The target is pyridoxal 5'-phosphate synthase from Ascomycota.

Target sequence: MSSKSIEKLISIKDHSSYNIGSLSLENLEKDPFKTFENWYKEAINIKEANAMTLSTASLPSGRVSARMVLLKELDSRGFIIYSNLETSRKSQDLKSNTWAALTFYWKHLEKQVRVEGKVEYLSVEESQKYYDSRPLLSRLGAWASPQSVYLKDRSELEEKFEEIKRKFSDELNNDDSKIPVPPFWGGLRIVPESIEFWQGRENRLHDRFVYIKCKNGWDIHRLAP

Starting minibinder: GSEEEDLEAFYRIFDNVDEFLEMLVRLYRRGDTSEVDRMTRSEIRGAILYLEFIVRLMEEFGDNPPPFDEDGYGDFSISQLRRIIAYLERRLQ

A model of the two together, with the target as the first chain:
Amino acid sequence: MSSKSIEKLISIKDHSSYNIGSLSLENLEKDPFKTFENWYKEAINIKEANAMTLSTASLPSGRVSARMVLLKELDSRGFIIYSNLETSRKSQDLKSNTWAALTFYWKHLEKQVRVEGKVEYLSVEESQKYYDSRPLLSRLGAWASPQSVYLKDRSELEEKFEEIKRKFSDELNNDDSKIPVPPFWGGLRIVPESIEFWQGRENRLHDRFVYIKCKNGWDIHRLAP
Amino acid sequence: GSEEEDLEAFYRIFDNVDEFLEMLVRLYRRGDTSEVDRMTRSEIRGAILYLEFIVRLMEEFGDNPPPFDEDGYGDFSISQLRRIIAYLERRLQ
């Protein structure tokens, strides 16, 4: 049986150290949403503070996918994004598996937040309220977003325009001039079952605390580094 | 680039509309060309396609042009979007 060596394309030799802060139980609120709020306020001066990785997985294959998304809202139930609900890999994964994970990384603070939970969809009414708050360009962009088909040439744009006209007309009431939220667009809420707060520290003894949802609120546990 | 590359750039804007809008605000109200300077020619053409498509939708469905907001984020009028399109077209020349 022959073996071939595998070429290393990148070898990482330098290692960063962490030395900005620490985290203890007394720094944590009982409600992890308040702890997150406090950390987010500290991070807000960073342009991409609301950027997070959304991880999804399809069943039965178990194949995972992840992409950067922007947190749009945090309410008392969870973490909210708004997107096309029909044509993305994340929307396909969520049809078979409602579990999702979020990761925030604030490099300059040496902080991470990890969320695991189940996704629920916002109602049309909730999605419409957010939709109405957006600039017209964004609202029309949601209507124009691709449904499932890669267009090969510009002539197909006329067909897309006429399809949008028809669908938009179908969604209007006779006397309603308000742009309705598209039926394929809306909010997703990740309802956390666990939220972990990670603070980098010197000597690789990082502070980690996880909140686990329970019947009467949240249990907090310190984790090994 | 190819027409296929232009359409790919066009479609990517739908995944990042809020970021694209923020870039337009910086470009139009602050004169910040830095993001356009980094765009490929296909990305510029895709942006033009996107804006032309939205202007057509505004003309079809927007009987009440959005108000101009000099001091903050707001809706671009059709005339403002056409000025942005003209700028992007000049960048291709």
């Amino acid at each position: 049986m022959s073996s071939k060596s595998i070429e290393k394309l990148i070898s990482i030799k330098d290692h960063s150290s962490y030395n900005i802060g620490s985290l203890s139980l007394e720094n944590l609120e009982k409600d992890p949403f308040k702890t997150f709020e406090n950390w987010y306020k500290e991070a807000i001066n960073i342009k991409e503070a609301n950027a997070m990785t959304l991880s999804t997985a399809s069943l039965p294959s178990g194949r995972v996918s992840a992409r950067m998304v922007l947190l749009k809202e945090l309410d008392s139930r969870g973490f909210i994004i708004y997107s096309n609900l029909e044509t993305s890999r994340k929307s396909q994964d969520l049809k078979s598996n409602t579990w999702a994970a979020l990761t925030f990384y604030w490099k300059h603070l040496e902080k991470q937040v990890r969320v695991e939970g189940k996704v629920e969809y916002l109602s049309v009414e909730e999605s419409q309220k957010y939709y109405d708050s957006r600039p017209l360009l964004s609202r029309l962009g949601a209507w124009a977003s691709p449904q499932s088909v890669y267009l090969k040439d510009r002539s197909e744009l006329e067909e897309k325009f006429e399809e949008i006209k028809r669908k938009f007309s179908d969604e209007l009431n006779n006397d309603d001039s308000k742009i309705p939220v598209p039926p394929f667009w809306g909010g997703l809420r990740i309802v956390p079952e666990s939220i972990e707060f990670w603070q980098g520290r010197e000597n690789r003894l990082h502070d980690r605390f996880v909140y686990i949802k329970c019947k009467n609120g949240w249990d907090i546990h310190r984790l090994a580094p | 680039g190819s027409e296929e590359e232009d359409l790919e750039a066009f479609y990517r804007i739908f995944d990042n509309v809020d970021e694209f809008l923020e870039m337009l605000v910086r470009l139009y109200r602050r004169g910040d060309t830095s993001e356009v300077d980094r765009m490929t020619r296909s990305e510029i053409r895709g942006a033009i396609l996107y804006l032309e498509f939205i202007v057509r939708l505004m003309e079809e469905f927007g009987d009440n042009p959005p108000p101009f907001d000099e001091d903050g984020y707001g809706d671009f009028s059709i005339s403002q979007l056409r000025r942005i399109i003209a700028y992007l077209e000049r960048r291709l020349q």

All structures and binding outcomes here are computed predictions, and none has been measured in an assay.

Step 1 is R56->F/L57->A, in binder helix 4. R56 forms a salt bridge with target E158 and lies against target F161, while L57 touches target L140 and F161. For this variant, binding to the target probably deteriorates sharply. No reliable pose emerges, so there are no new contacts to read. Losing a charge pair and a nonpolar side chain together is a plausible cause. The starting design remains the parent, the best design so far on which each step is built.

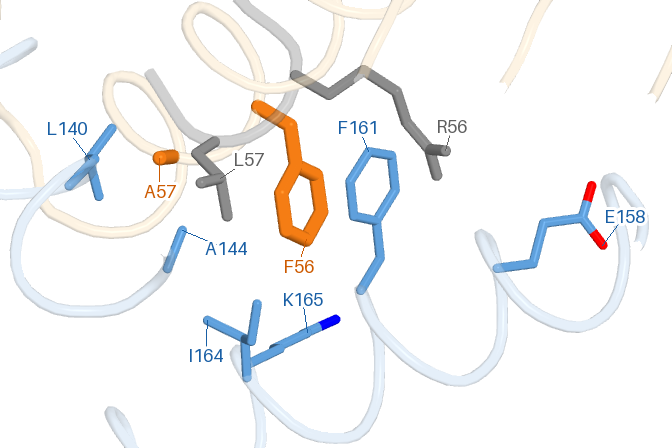
R56->F/L57->A near target L140, E158 and F161, with old side chains gray, new ones orange and target residues blue. Here and below, any dashes link polar atoms that lie close in one sampled model; the discussion ignores those that don't recur across predictions.

Step 2 is D63->L, at a binder loop position with no steady target contact. This edit puts predicted binding up against the parent. L63 reaches target L136 and I179, and binder P65 now also rests on L136. Leucine probably suits this hydrophobic patch better than a carboxylate, which is costly to pull out of water. The edit is carried forward.

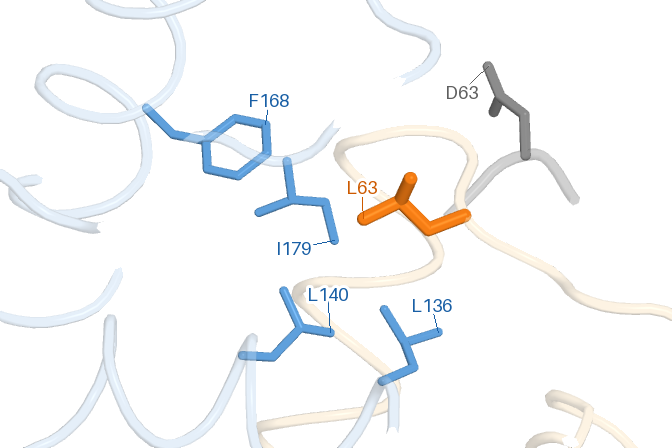
D63->L with target L136, L140, F168 and I179.

Step 3 is I54->W/F61->L, in helix 4. I54 sits on target L140, and F61 on target K165 and F168. Following these edits, the target is expected to be bound far worse than by the parent. W54 meets target L137 and G141, and L61 meets target K165 and S169. The pose shifts, and helix 1 loses contacts with target D153 and L157. The indole may be too bulky here, though removing the ring at 61 could matter as much. Neither edit is kept.

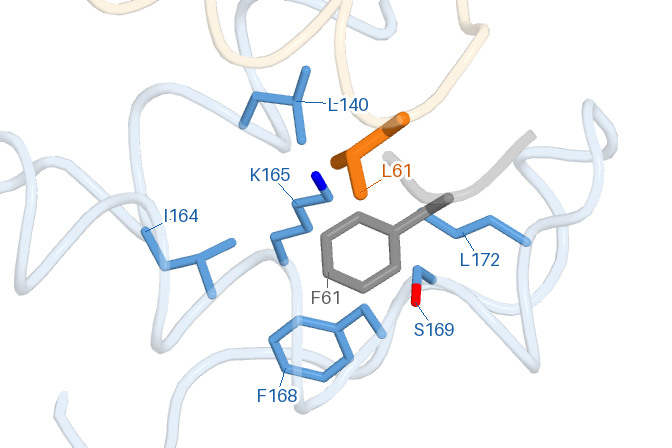
F61->L with target K165, F168, S169 and L172.

Step 4 is E4->R/F14->A, in helix 1. E4 has no lasting partner, whereas F14 covers target G141, A144, S145 and P146. For this variant, the modelled interface binds worse. R4 touches target K152, A14 no longer reaches the target, and binder F10 comes off target L157. Alanine may leave a gap, and arginine beside a lysine may be unfavorable too. The parent stays.

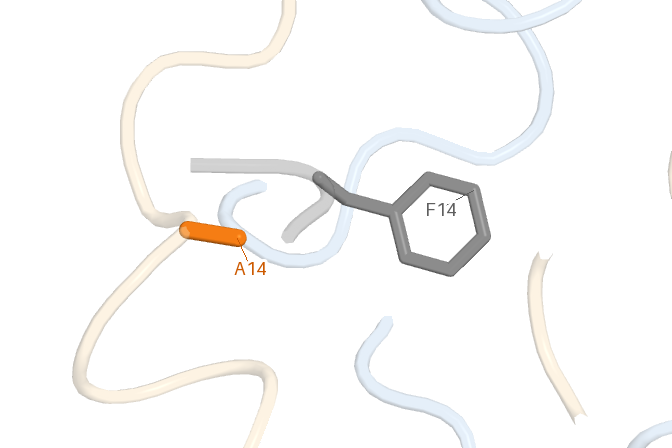
F14->A, with the old binder overlaid on the new pose and no target residue near enough to draw.

Step 5 is L21->H, in helix 2, where the leucine touches target P135 and L137. This edit improves predicted affinity for the target. H21 keeps only the P135 contact, but nearby, binder D18 gains a hydrogen bond to target Y130 and binder E19 settles against target L70. The benefit may therefore be indirect, coming from how helix 2 is seated. H21 joins the parent.

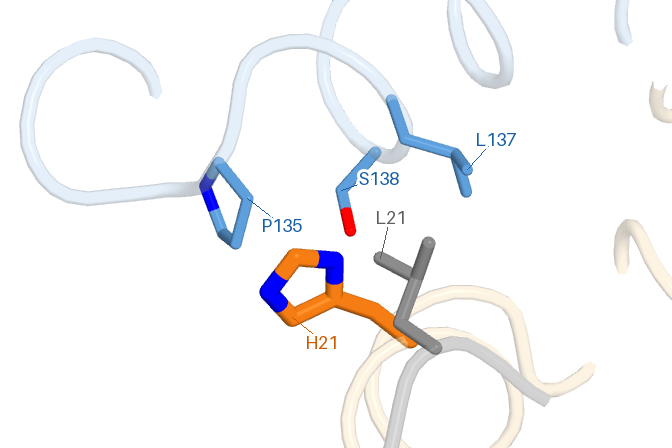
L21->H beside target P135, L137 and S138.

Step 6 is F14->Q/D15->H, in helix 1. F14 lies over target G141 and A144 through P146, and D15 makes no steady contact. The predicted interaction between the target and this variant is essentially unaffected. Q14 still touches target A144 and S145 and hydrogen-bonds to the backbone of target G141, while H15 stays free. Position 14 apparently can do without a ring, perhaps because a polar side chain can use the exposed backbone. The parent is retained.

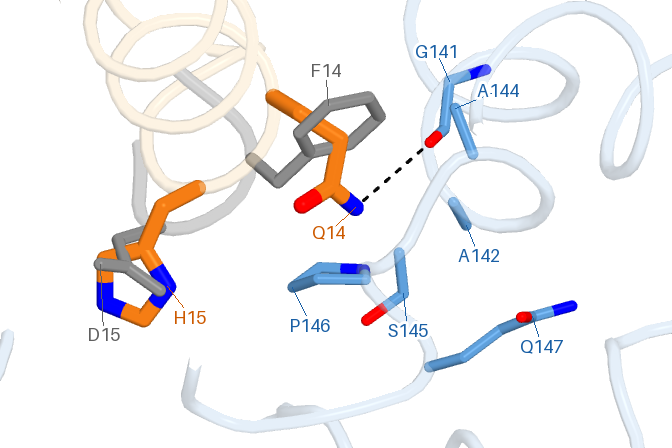
F14->Q/D15->H with target G141, A144, S145 and P146.

Step 7 is V17->L/V55->L. V17, in helix 2, rests on target S138, and V55, in helix 4, is off the interface. For this variant, binding probably persists unchanged. L17 adds target G141 and hydrogen-bonds through its own backbone to S138, while L55 finds no partner. Binder L7 loses target L157, so gains and losses may cancel. Both edits are set aside.

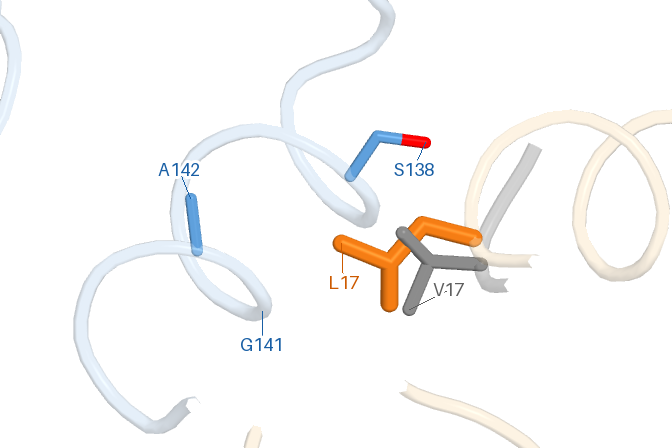
V17->L next to target S138, G141 and A142.

Step 8 is E35->K/F61->Q. E35, in helix 3, has no regular contact, and F61 leans on target K165. With this pair on the binder, predicted binding is far down on the parent. K35 stays unengaged, Q61 only grazes target K165 and L172, and binder D6 loses its salt bridge to target R154. An amide is probably a poor match for the nonpolar stem of that lysine, although an effect of the charge reversal at 35 can't be excluded. The pair is dropped.

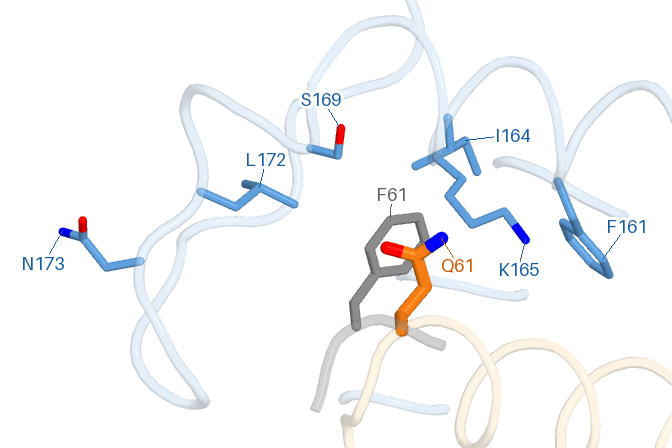
F61->Q among target I164, K165, S169 and L172.

Step 9 is L49->E/F53->Y, in helix 4. L49 lies along target R154, and F53 nestles among target A144, L157, K160, F161 and I164. After these edits, the target should be bound far worse than by the parent, according to the prediction. E49 forms no salt bridge with R154, Y53 keeps only A144, and the pose moves. A hydroxyl may be hard to bury in this largely nonpolar pocket, but the lost leucine packing could also contribute. The parent stands.

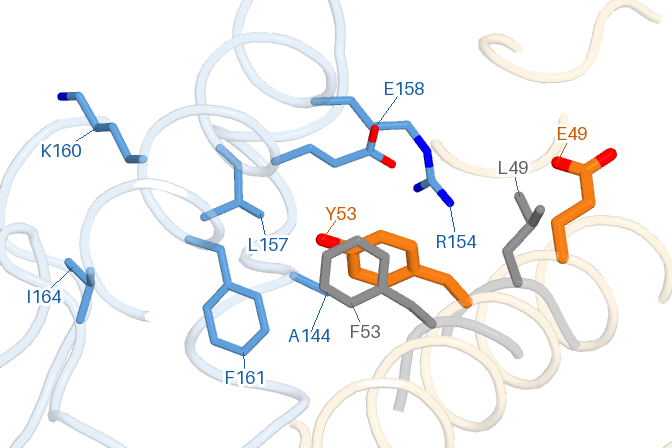
L49->E/F53->Y with target A144, R154, L157, F161 and I164.

Step 10 is D75->V, in a binder loop. D75 touches target P135 and L136, hydrogen-bonds to the L136 backbone and pairs with target R139. For this variant, the computed interface binds far worse. V75 holds none of those contacts. Valine's side chain can neither accept a hydrogen bond nor balance an arginine's charge, and since this edit comes alone, it is good evidence that D75 acts as a polar anchor. The aspartate stays.

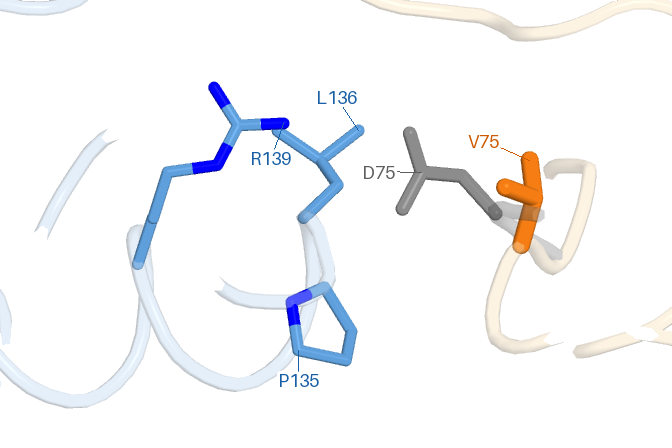
D75->V beside target P135, L136 and R139.

Step 11 is F53->L, replacing the ring that sits among target A144, L157, K160, F161 and I164. This edit leaves predicted affinity about as it is. L53 touches only F161, while binder Y11 picks up target Y150 and a hydrogen bond to the backbone of target L151, and binder L63 reaches target F168. Those gains may offset the lost packing, and a smaller nonpolar residue seems adequate here. The parent keeps F53.

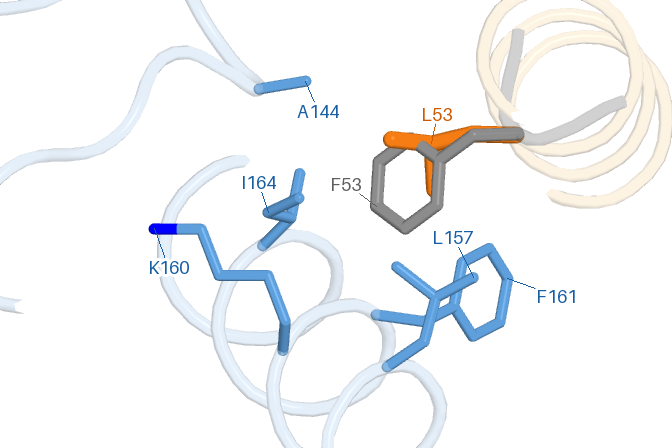
F53->L among target A144, L157, K160, F161 and I164.

Step 12 is F14->T/Y50->F. F14 covers target G141 and A144 through P146, and Y50, in helix 4, touches target L137 and hydrogen-bonds to its backbone. The modelled interaction between the target and this variant benefits. T14 holds A144 and S145, and F50 lies on L137 and G141. Binder F10 also gains target A144, and binder Y11 hydrogen-bonds to target E156. Trimming both side chains may let the helices sit more snugly, but neither edit can be credited alone. Both are carried forward.

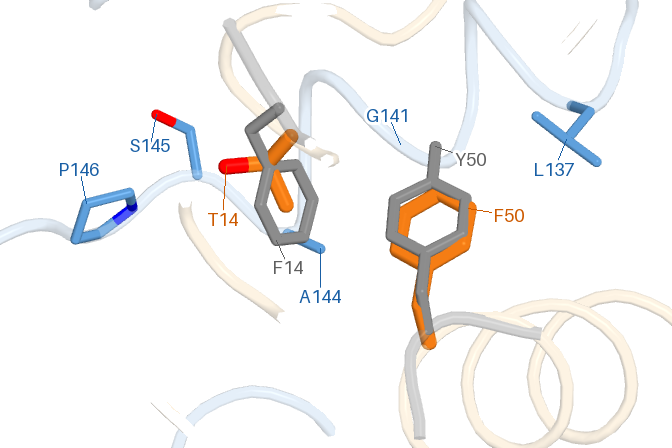
F14->T/Y50->F with target L137, G141, A144, S145 and P146.

Step 13 is R38->Y, in helix 3, where the arginine sits close to another positive charge, target K47. For this variant, binding to the target probably stays level. Y38 makes no steady contact, and binder E35 forms a salt bridge with K47. That looks favorable on paper, so the contacts don't explain the result; perhaps water screens these charges. The parent is unchanged.

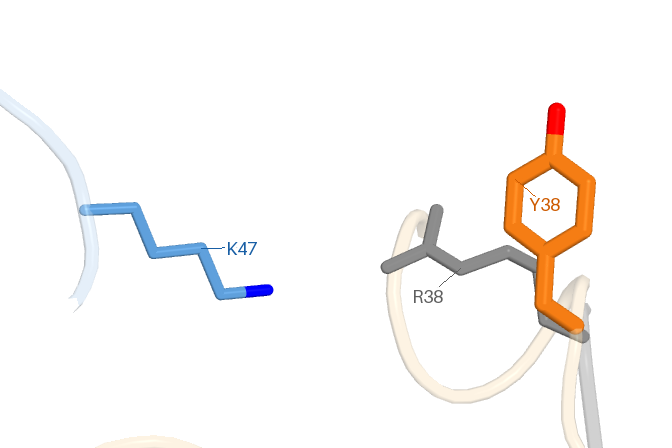
R38->Y near target K47.

Step 14 is D18->W/E19->M, in helix 2. D18 forms salt bridges with target K72 and R134 and a hydrogen bond with target S138. E19 also pairs with K72 and touches target L70. These edits bring predicted binding down relative to the parent. W18 lies against target R134 and P135, and M19 keeps L70, but the salt bridges are gone. This basic patch seems to prefer acidic partners to nonpolar bulk, and both acids are retained.

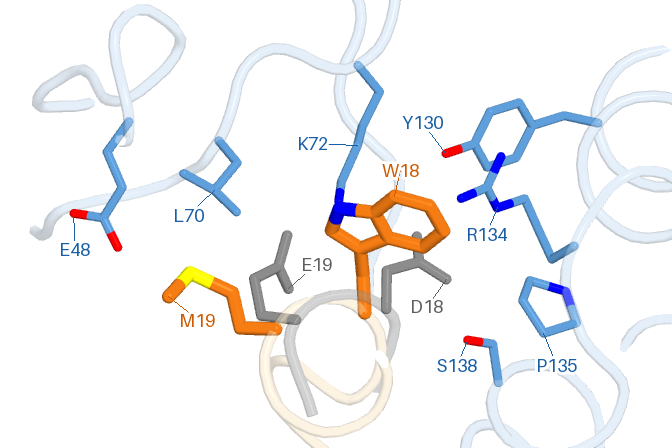
D18->W/E19->M with target L70, K72, R134, P135 and S138.

Step 15 is Y11->S, in helix 1. Y11 spans target S145, P146, L151, E156 and K160, and hydrogen-bonds to E156. Following this edit, the target is expected to be bound about as well as by the parent. S11 touches only P146, but binder E3 regains target D153 and the backbone of target R154, and binder L7 meets L151. The rest of helix 1 appears able to compensate. Y11 stays in the parent.

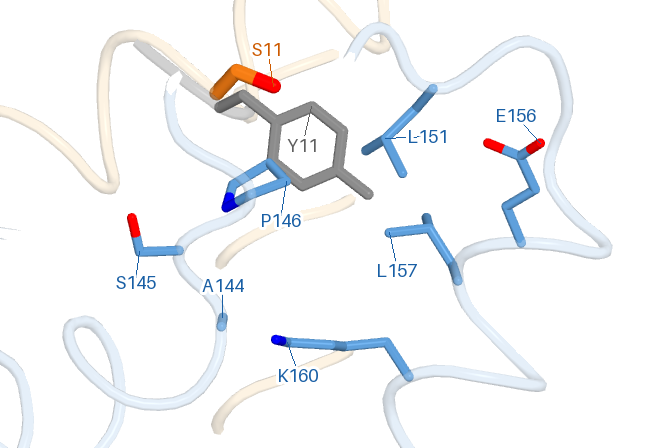
Y11->S with target S145, P146, L151, E156 and K160.

Step 16 is Y11->Q/T14->Q. Y11 has the broad footprint just described, and T14 rests on target A144 and S145. For this variant, the interface is predicted to bind far worse. Q11 merely brushes target Q147 and L151, and Q14 touches A144 and hydrogen-bonds to its backbone. Binder L7 and F10 lose target L157 and A144, respectively. Glutamine at 14 is tolerated in step 6, as is losing the tyrosine in step 15, so the trouble may be Q11 itself or the combination in this parent. Neither edit is kept.

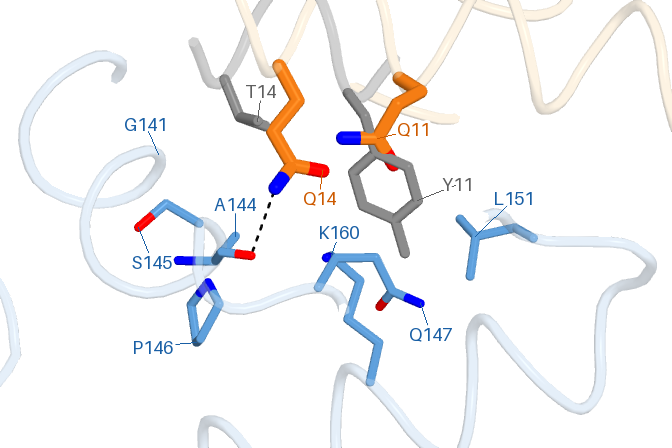
Y11->Q/T14->Q with target A144, S145, Q147 and L151.

Step 17 is L7->F, in helix 1, where the leucine contacts target D153 and L157. This edit leaves computed affinity essentially where it is. F7 extends to target K152 and R154 as well, but binder E4 comes off target L151 and binder Y11 loses its hydrogen bond to target E156. The larger ring seems to gain contact at its neighbors' expense. The parent keeps L7.

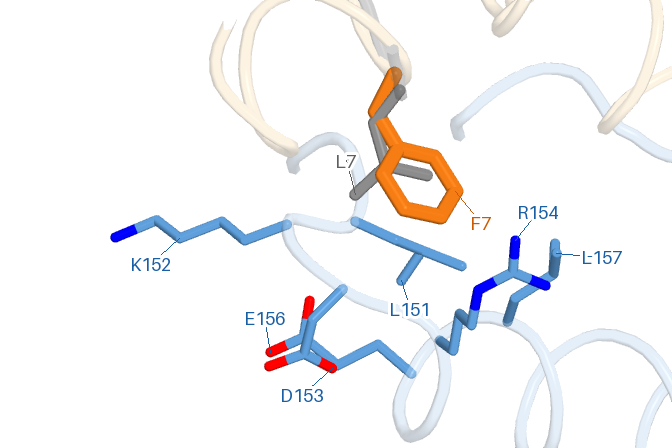
L7->F beside target K152, D153, R154 and L157.

Step 18 is Y11->F, which removes the hydroxyl bonded to target E156 from a ring lying on target P146 and L151. The predicted interaction with the target is largely unaffected. F11 covers much the same surface, trading target K160 for L157, and binder E3 hydrogen-bonds to the backbone of target R154. The bond to E156 looks dispensable, in keeping with the serine result. The parent stays as it is.

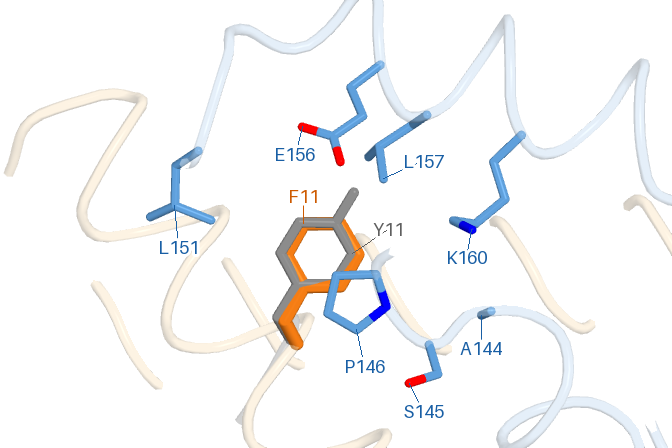
Y11->F with target S145, P146, L151, E156 and L157.

The best design overall is the one from step 12, carrying F14->T/L21->H/Y50->F/D63->L. It is predicted to bind far better than the start, and its interface is modelled with confidence.

Final sequence: GSEEEDLEAFYRITDNVDEFHEMLVRLYRRGDTSEVDRMTRSEIRGAILFLEFIVRLMEEFGLNPPPFDEDGYGDFSISQLRRIIAYLERRLQ

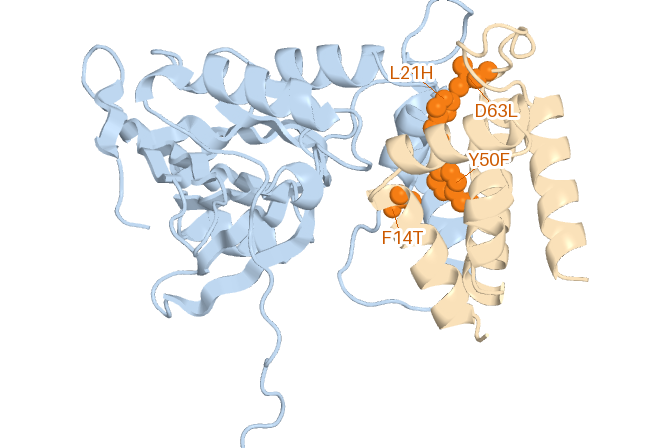
The whole final complex, with the target pale blue, the binder pale orange and side chains that differ from the start as orange spheres.

The predictions favor a binder that covers the target's nonpolar surface at L136, L137, L140, F161, I164 and F168. Binder F50, F53, I54, L57 and F61 do this from helix 4, with L63 extending the cover from a loop. Leucine also serves at 53. Variants with W54, A57, Y53, or L or Q at 61 all fare much worse, though each carries a second edit that may share the blame.

Around that surface, the predictions favor acids facing the target's basic residues and backbone. Binder D75, bonded to the backbone of target L136, is the clearest case, followed by the binder's D18 and E19 at the target's K72 and R134 patch. Nearby, histidine is preferred to leucine at binder position 21.

Binder helix 1 is more forgiving: position 7 takes L or F, position 11 takes Y, F or S, and position 14 does best as threonine alongside F50. For predicted binding, avoid glutamine at both 11 and 14, the R4/A14 combination, and nonpolar replacements for the anchoring acids, and don't expect a gain just because a larger side chain touches more of the target.